# A helical minibinder against a Bacteroidota DUF4440 protein

The target was a DUF4440 domain-containing protein from Bacteroidota. Its binding site spanned several strands, neighbouring loops and a helix, and faced a 76-residue binder with two helices.

Target sequence: MRKIVGLLIIASQLLLGNGVNAQSKNNGIEQAVLQLREALLSGNEAKLRAISSSHLSYGHSNGLMENQDAFVATLISGKSVFVTMDLTDQTIDQVDNTAIVRHTLYAKTNNDGVLGEVKLKVLLIFQKDKGSWKLLARQAVKIPI

Starting binder: QTLEERQDEAEREAERLLRLMDELFDQANMYIPLETQAKLAGDEKKRKEAKEQLELVKAKAAVAHGQFLVAVAASQ

A model of the two together, with the target as the first chain:
């Protein structure tokens, strides 16, 4: 009886640990995407730095590339504003500490008084760093509204 | 010219202005980060050039928007 009980406890702990890890990974990436969305909408420096890697490669739909400092500086300037942002058709593929996220982004924008709308197909690469997911790379492609 | 013909011309003008405003949006979206990157790099010449282009884009966008509203009204 003692050996059978010990085996059941070990097996139960392994099953619970696996279930929690899988759920935590999925919830963690979904929350990281929402955190990125909030950082982009707010244009807040602390939020933008908290969700992004110091190795960030941020690609705009026009081919411009920004590192973390340039990405933050553009958004805190007040000249590049997401007024609204709707994310649809999201997929997540996680391999260890790397997550590949794809979604469609529809936004209304205010670029220094030039109002616009944009629809983008977006690729996001998140990397887990010290227990939290950070945006490592982003690329967008403009598509018709 | 008939009323229908004037409305059709206004409709084509509104469509042209939509395309122009989208092009101006793309230009603004280019010059804003270019100005920022030039500022970070300490390149004052590039920063001023990008800012001047952004101001031109903003002026053109304001005119195009006003013309678009007129064209939409005339196409009713």
């Amino acid at each position: 009886m003692r050996k059978i009980v010990g085996l059941l406890i070990i097996a139960s702990q392994l099953l619970l640990g696996n279930g929690v890890n899988a759920q935590s990974k999925n919830n963690g990436i979904e929350q990281a995407v929402l955190q990125l969305r909030e950082a982009l909408l707010s244009g807040n420096e602390a939020k933008l730095r908290a969700i992004s890697s110091s190795h960030l490669s941020y690609g705009h739909s026009n081919g411009l590339m920004e590192n973390q400092d340039a990405f933050v500086a553009t958004l805190i300037s007040g000249k590049s504003v997401f007024v609204t942002m709707d994310l649809t058709d999201q997929t997540i593929d996680q391999v260890d500490n790397t997550a590949i996220v794809r979604h469609t982004l529809y936004a209304k924008t205010n670029n220094d008084g030039v109002l616009g709308e944009v629809k983008l197909k977006v690729l996001l690469i998140f990397q887990k760093d010290k227990g939290s997911w950070k945006l490592l790379a982003r690329q967008a492609v403009k598509i018709p509204i | 010219q008939t009323l229908e013909e004037r409305q059709d011309e206004a409709e084509r003008e509104a469509e042209r202005l939509l395309r122009l405003m989208d092009e101006l949006f793309d230009q603004a979206n280019m010059y804003i980060p270019l100005e920022t990157q030039a500022k970070l790099a300490g390149d004052e010449k590039k920063r001023k050039e990008a800012k001047e282009q952004l101001e031109l884009v903003k002026a053109k966008a304001a005119v195009a928007h006003g013309q678009f509203l007129v064209a939409v009204a005339a196409s009713q």

All structures and outcomes here were computed by a model, and none was tested experimentally. Each candidate carried changes to the binder and was compared with the parent sequence, the best design up to that point.

## The first helix, from target Met65 to Thr109

The first candidate changed glutamine 37 to phenylalanine, replacing a hydrogen-bond partner of the target's Met65 backbone. It ranked far lower, and the model could not place it reliably. A phenyl ring cannot form that bond, which probably helped position the first helix.

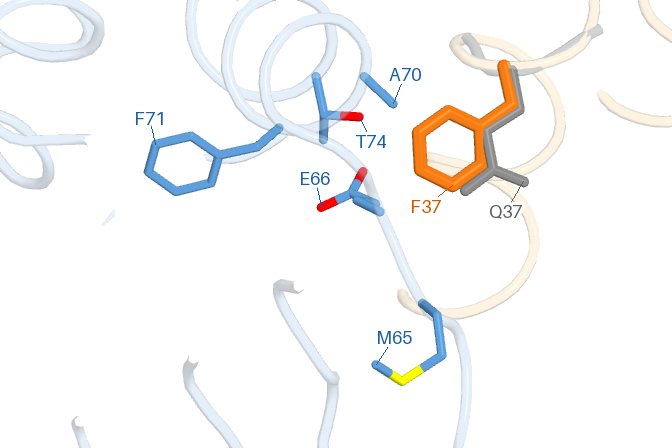
Glutamine 37 to phenylalanine, overlaid on the parent's pose near target Met65 and Glu66, with the old side chain gray, the new one orange and target residues blue. The close-ups each come from a single predicted structure, whose polar contacts are dashed; the text goes by what most predictions agree on, which may be fewer bonds.

The next changed phenylalanine 25 to histidine, asparagine 29 to glutamate and histidine 65 to arginine. Phe25 had packed against target Thr109, Gly116 and Val118, Asn29 had grazed Asn62 and Asn111, and the binder's His65 had no stable partner. The predicted effect was strongly positive, and this became the parent sequence. His25 hydrogen-bonded to target Thr109 and Asn111 while staying against Gly116, whereas Glu29 and Arg65 made only glancing contacts. A polar ring plausibly suited this polar patch, although its contribution was not isolated.

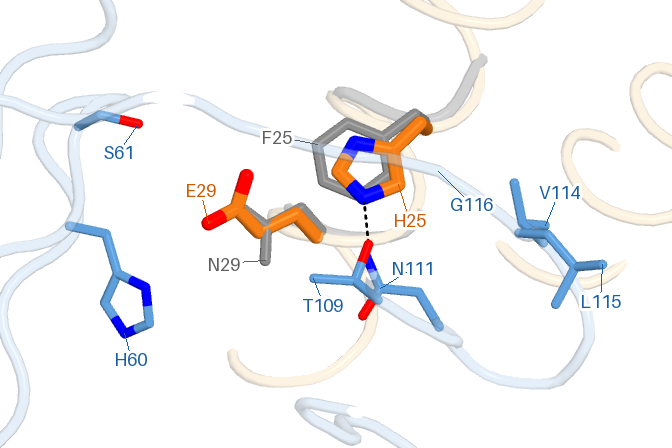
Phenylalanine 25 to histidine and asparagine 29 to glutamate, with target His60, Thr109, Asn111 and Gly116.

## Around target Lys79 and Asp112

Glutamine 37 to leucine was combined with leucine 54 to isoleucine and lysine 58 to phenylalanine. Gln37 had bonded to the target's Met65 backbone, Leu54 had brushed Asp112, and Lys58 had formed a salt bridge with Asp112 while resting on Val114. This candidate ranked far lower, with no dependable binding arrangement. Removing polar anchors from both helices was a likely cause.

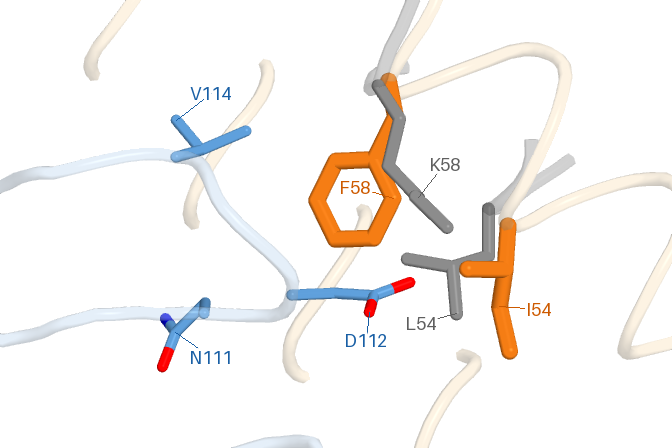
Lysine 58 to phenylalanine and leucine 54 to isoleucine, near target Asn111, Asp112 and Val114.

Another changed isoleucine 32 to aspartate, glutamate 35 to tryptophan and lysine 58 to tyrosine. Ile32 had packed on target Lys79 and Asn111, while Glu35 and Lys58 had paired with Lys79 and Asp112, respectively. The predicted effect was strongly negative, and the binder's position was uncertain. The aromatic replacements could not form salt bridges and aspartate offered little nonpolar surface, so any of the three could have contributed.

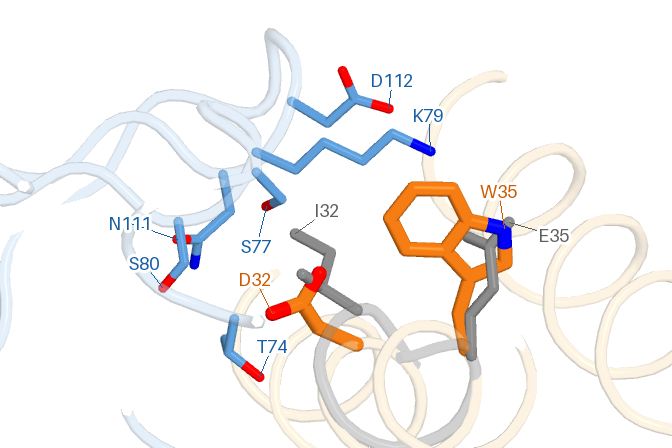
Isoleucine 32 to aspartate and glutamate 35 to tryptophan, overlaid on the parent's pose near target Lys79 and Asn111.

## Target Leu64 and Val114

Proline 33 to isoleucine altered a residue lying against target Leu64 and Thr74. The candidate ranked higher and became the parent sequence. Ile33 packed on target His60, Leu64 and Glu66, the binder's Met30 also reached Leu64, and His25 gained a backbone hydrogen bond with Asn111. Isoleucine probably fitted this surface better, and it restored a backbone NH that proline cannot offer a helix.

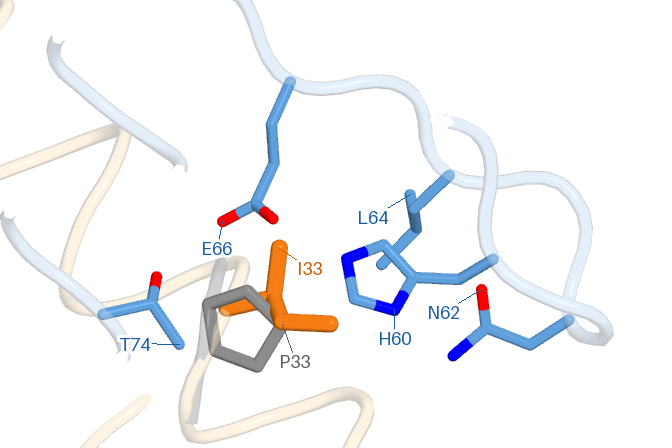
Proline 33 to isoleucine, with target His60, Leu64, Glu66 and Thr74.

Alanine 28 to methionine came with leucine 40 to proline and glutamate 55 to aspartate. Ala28 had touched target Val114, Leu40 had touched Ala70, and Glu55 had sat near the like-charged Asp112. Together they ranked far lower. Met28 still met Val114, but Pro40 and Asp55 had no lasting contacts, and His25 lost its Gly116 packing and backbone bond. Proline may have distorted the helix, or methionine crowded the strand.

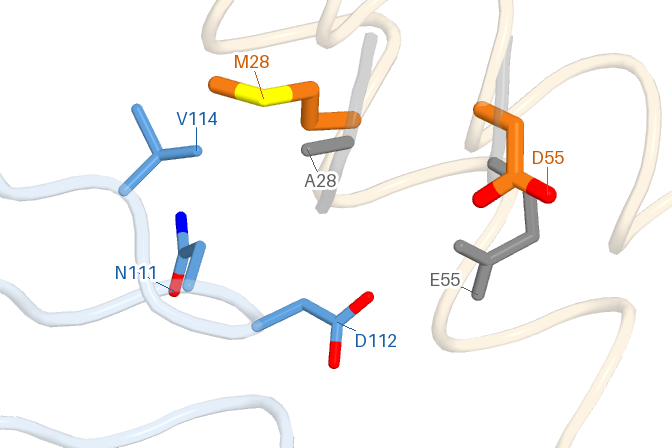
Alanine 28 to methionine and glutamate 55 to aspartate, near target Asp112 and Val114.

Alanine 28 to serine changed that Val114 contact alone. The predicted effect was neutral, and alanine stayed. Ser28 kept the packing and hydrogen-bonded to target Asn111, while His25 lost its backbone bond there, so one bond may simply have offset the other.

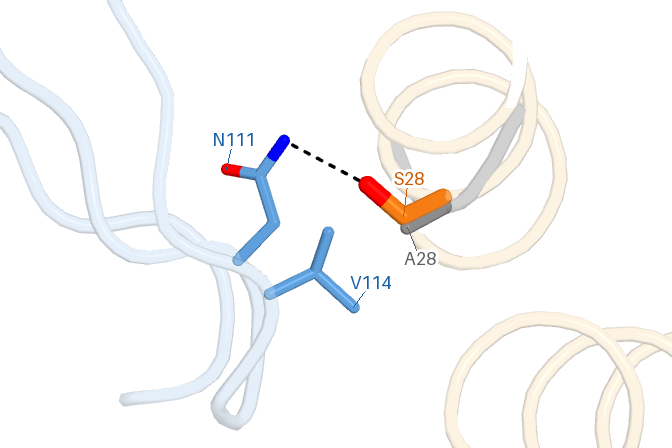
Alanine 28 to serine, with target Asn111 and Val114.

## The strand at target Thr109 and Asn111

The next candidate changed histidine 25 to phenylalanine, glutamate 29 to glutamine and alanine 73 to glutamate. His25 had hydrogen-bonded to target Thr109 and Asn111, Glu29 had skimmed His60, Asn62 and Asn111, and the binder's Ala73 had no regular partner. It ranked lower. Phe25 retained the packing and backbone bond but not the side-chain bonds, while contacts at the other two positions were unchanged. This supported a role for histidine's polar ring, without isolating it.

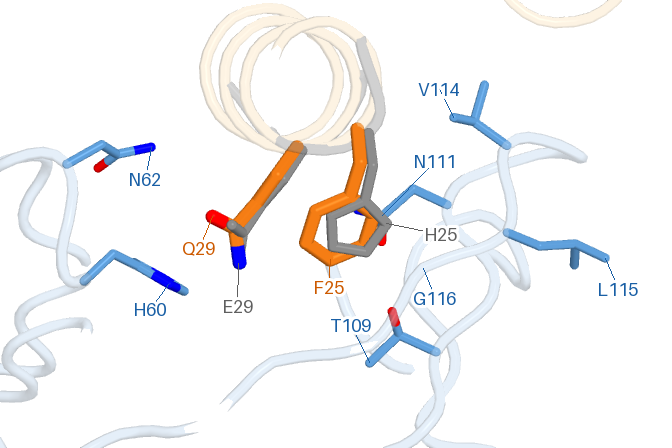
Histidine 25 to phenylalanine and glutamate 29 to glutamine, with the old binder overlaid on the new pose near target Thr109, Asn111 and Gly116.

Histidine 25 to asparagine was tried with glutamine 37 to lysine and lysine 58 to histidine. The old residues had engaged the target's Thr109 strand, Met65 backbone and Asp112, respectively. The predicted effect was negative. Asn25 bonded only to Asn111, Lys37 preserved the Met65 bond, and His58 lay on Gly113 and Val114 without a salt bridge. Losing the ring's packing and the charge pair probably outweighed new contacts made by the binder's Ile32 and Thr36.

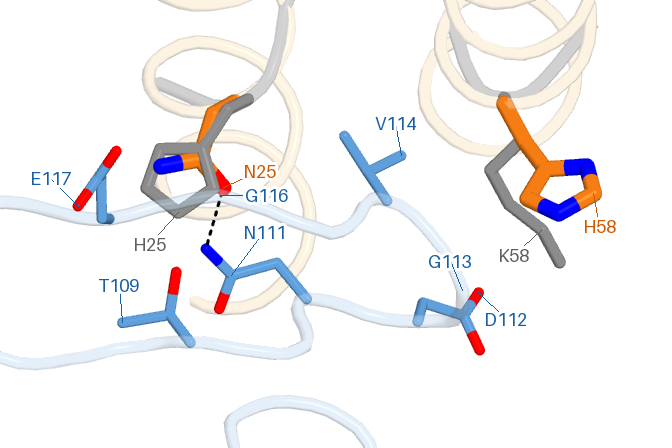
Histidine 25 to asparagine and lysine 58 to histidine, with target Thr109, Asn111, Asp112 and Val114.

## Target Leu64 and the adjacent helix

Isoleucine 33 to phenylalanine enlarged the residue packed on target His60, Leu64 and Glu66. This ranked lower. Phe33 exchanged Glu66 for Thr74, and the binder's Leu34 came away from Leu64, suggesting that the ring fitted less well than a compact branched chain.

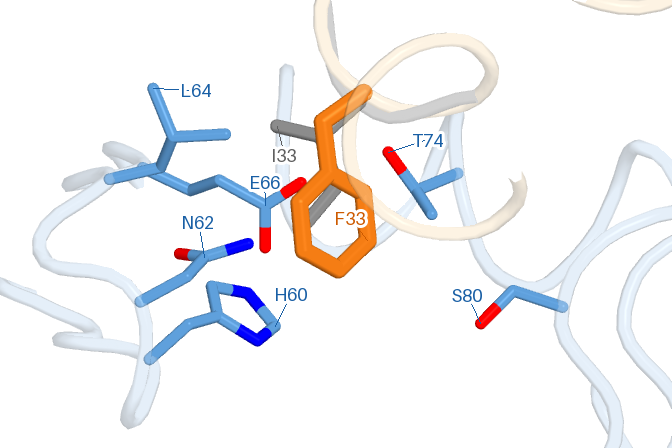
Isoleucine 33 to phenylalanine, with target His60, Leu64, Glu66 and Thr74.

Isoleucine 33 to proline was joined by threonine 36 to isoleucine and glutamine 37 to arginine. Ile33 had covered the target's Leu64 patch, Thr36 had rested on Ala73 and Thr74, and Gln37 had bonded to Met65. The predicted effect was negative. Ile36 kept the same partners, and Arg37 held the Met65 bond while adding Leu64 packing. Pro33, however, touched only Leu64, and the earlier gains at Met30 and His25 disappeared, making proline the likeliest cause.

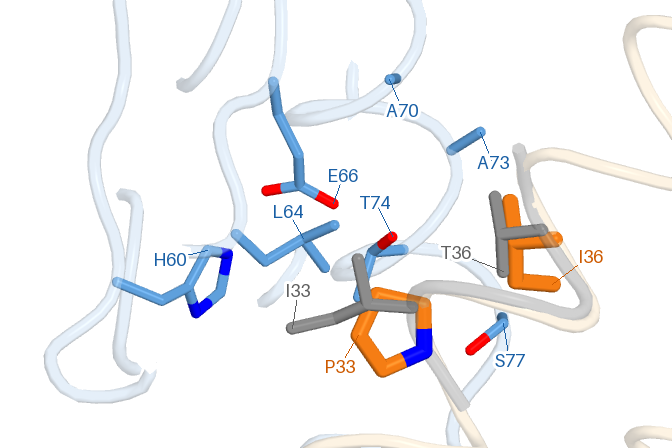
Isoleucine 33 to proline and threonine 36 to isoleucine, near target Leu64, Ala73 and Thr74.

## The margins of the site

Leucine 24 to phenylalanine replaced a residue that scarcely reached target Val114. The ranking was essentially unchanged, and leucine was retained. The ring made equally little contact, as expected at a peripheral position.

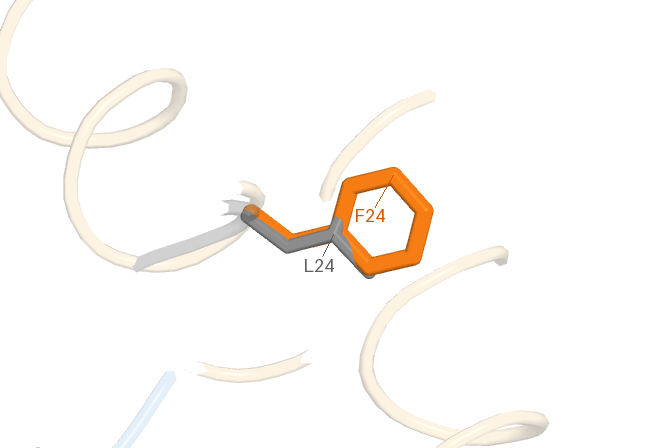
Leucine 24 to phenylalanine, with no target residue near enough to be drawn.

Aspartate 26 to isoleucine, glutamate 35 to tyrosine and leucine 40 to isoleucine followed. The two acids had formed salt bridges with target Lys142 and Lys79, respectively, and Leu40 had packed on Ala70. The candidate ranked lower. Ile26 merely packed on Lys142, Tyr35 found no stable partner, and Ile40 kept Ala70. The missing charge pairs offered the simplest explanation.

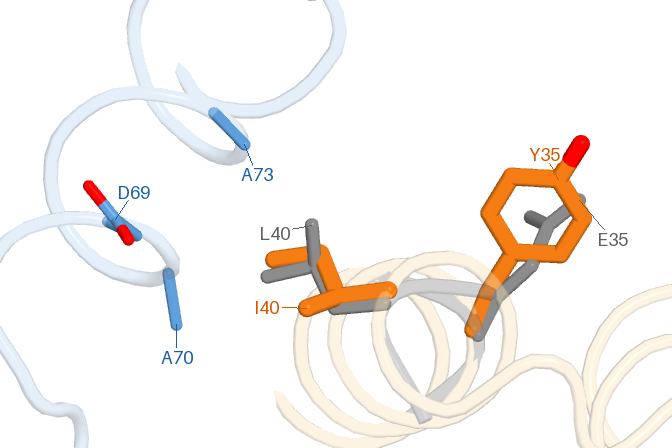
Leucine 40 to isoleucine and glutamate 35 to tyrosine, with the old binder overlaid on the new pose near target Asp69, Ala70 and Ala73.

Alanine 61 to lysine lengthened a second-helix residue facing target Val114. Here the predicted effect was negative. Lys61 still packed on Val114 and no contact was lost, so the contacts did not explain the result. A long, charged chain may have been awkward beside this nonpolar residue.

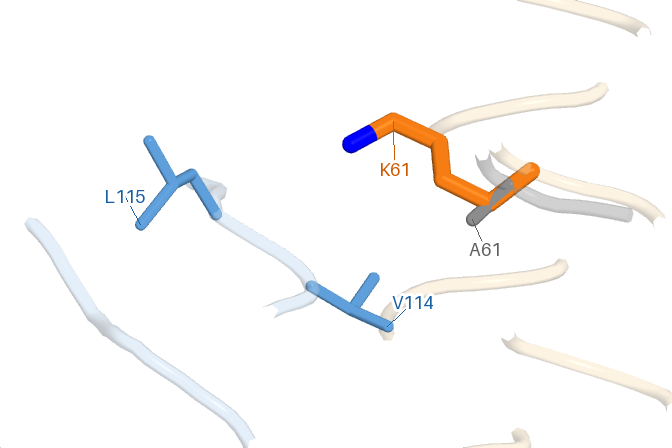
Alanine 61 to lysine, with target Val114 and Leu115.

## Target Lys79, Asn111 and Lys142

One candidate changed aspartate 26 to glutamate, isoleucine 32 to arginine and lysine 58 to arginine. Asp26 and Lys58 had paired with target Lys142 and Asp112, and Ile32 had packed on Lys79 and Asn111. It ranked far lower. Both salt bridges survived, and Arg32 hydrogen-bonded to target Asn111 and the Thr74 backbone. However, Glu35 lost its bridge to Lys79, and His25 its backbone bond. Arginine may have displaced Lys79, against which isoleucine had packed.

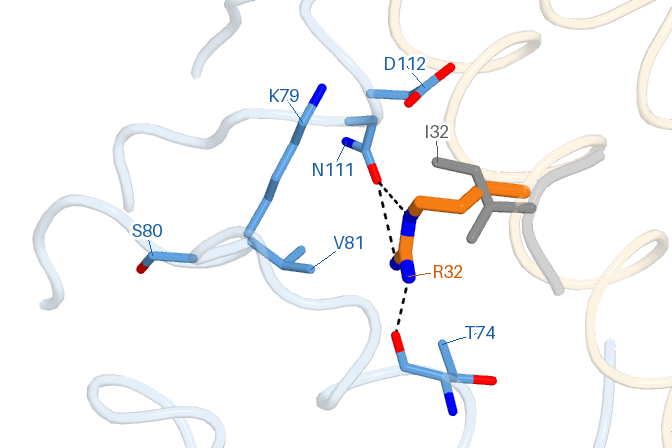
Isoleucine 32 to arginine, with target Thr74, Lys79, Val81 and Asn111.

Leucine 24 to phenylalanine was also combined with aspartate 26 to tyrosine and isoleucine 32 to aspartate. Leu24 had grazed target Val114, Asp26 had paired with Lys142, and Ile32 had lain against Lys79 and Asn111. The predicted effect was strongly negative. Phe24 stayed peripheral, Tyr26 packed on target Asn62, Asp32 bonded to Ser80, and His25 lost its backbone bond. Since Phe24 alone had been neutral, the lost salt bridge and Ile32 packing were the probable causes.

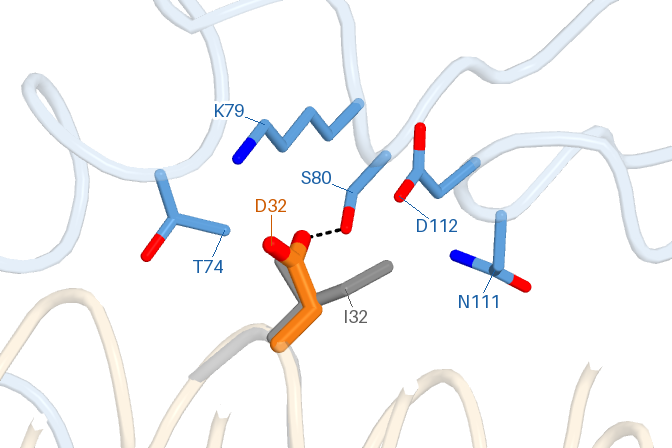
Isoleucine 32 to aspartate, with target Lys79, Ser80 and Asn111.

## What the target wanted from a binder

The best design carried phenylalanine 25 to histidine, asparagine 29 to glutamate, proline 33 to isoleucine and histidine 65 to arginine. It ranked far higher than the start, with a confidently predicted interface.

Final binder: QTLEERQDEAEREAERLLRLMDELHDQAEMYIILETQAKLAGDEKKRKEAKEQLELVKAKAAVARGQFLVAVAASQ

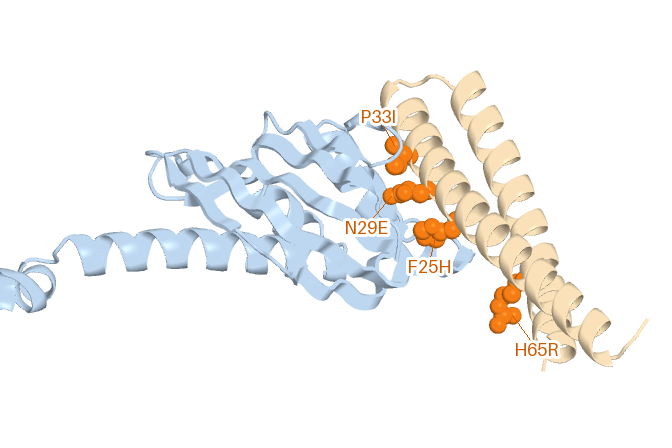
The final complex, with the target pale blue, the binder pale orange and side chains that differ from the start as orange spheres.

The predictions favored a first helix that mixed polar anchors with compact nonpolar packing. At binder position 25, histidine both covered target Gly116 and hydrogen-bonded to Thr109 and Asn111. At 33, isoleucine suited the Leu64 patch better than proline or phenylalanine. Position 37 appeared to need a hydrogen-bond donor for the target's Met65 backbone, and the best design kept glutamine.

On evidence from combined changes, the predictions also favored nonpolar Ile32 and the salt bridges from binder Asp26, Glu35 and Lys58 to target Lys142, Lys79 and Asp112. Small side chains at 28 and 61 suited target Val114, while position 24 tolerated a ring without benefit. The changes to avoid were nonpolar residues at 37, charge at 32, lysine at 61, proline within the first helix, and trading salt bridges for hydrophobic bulk.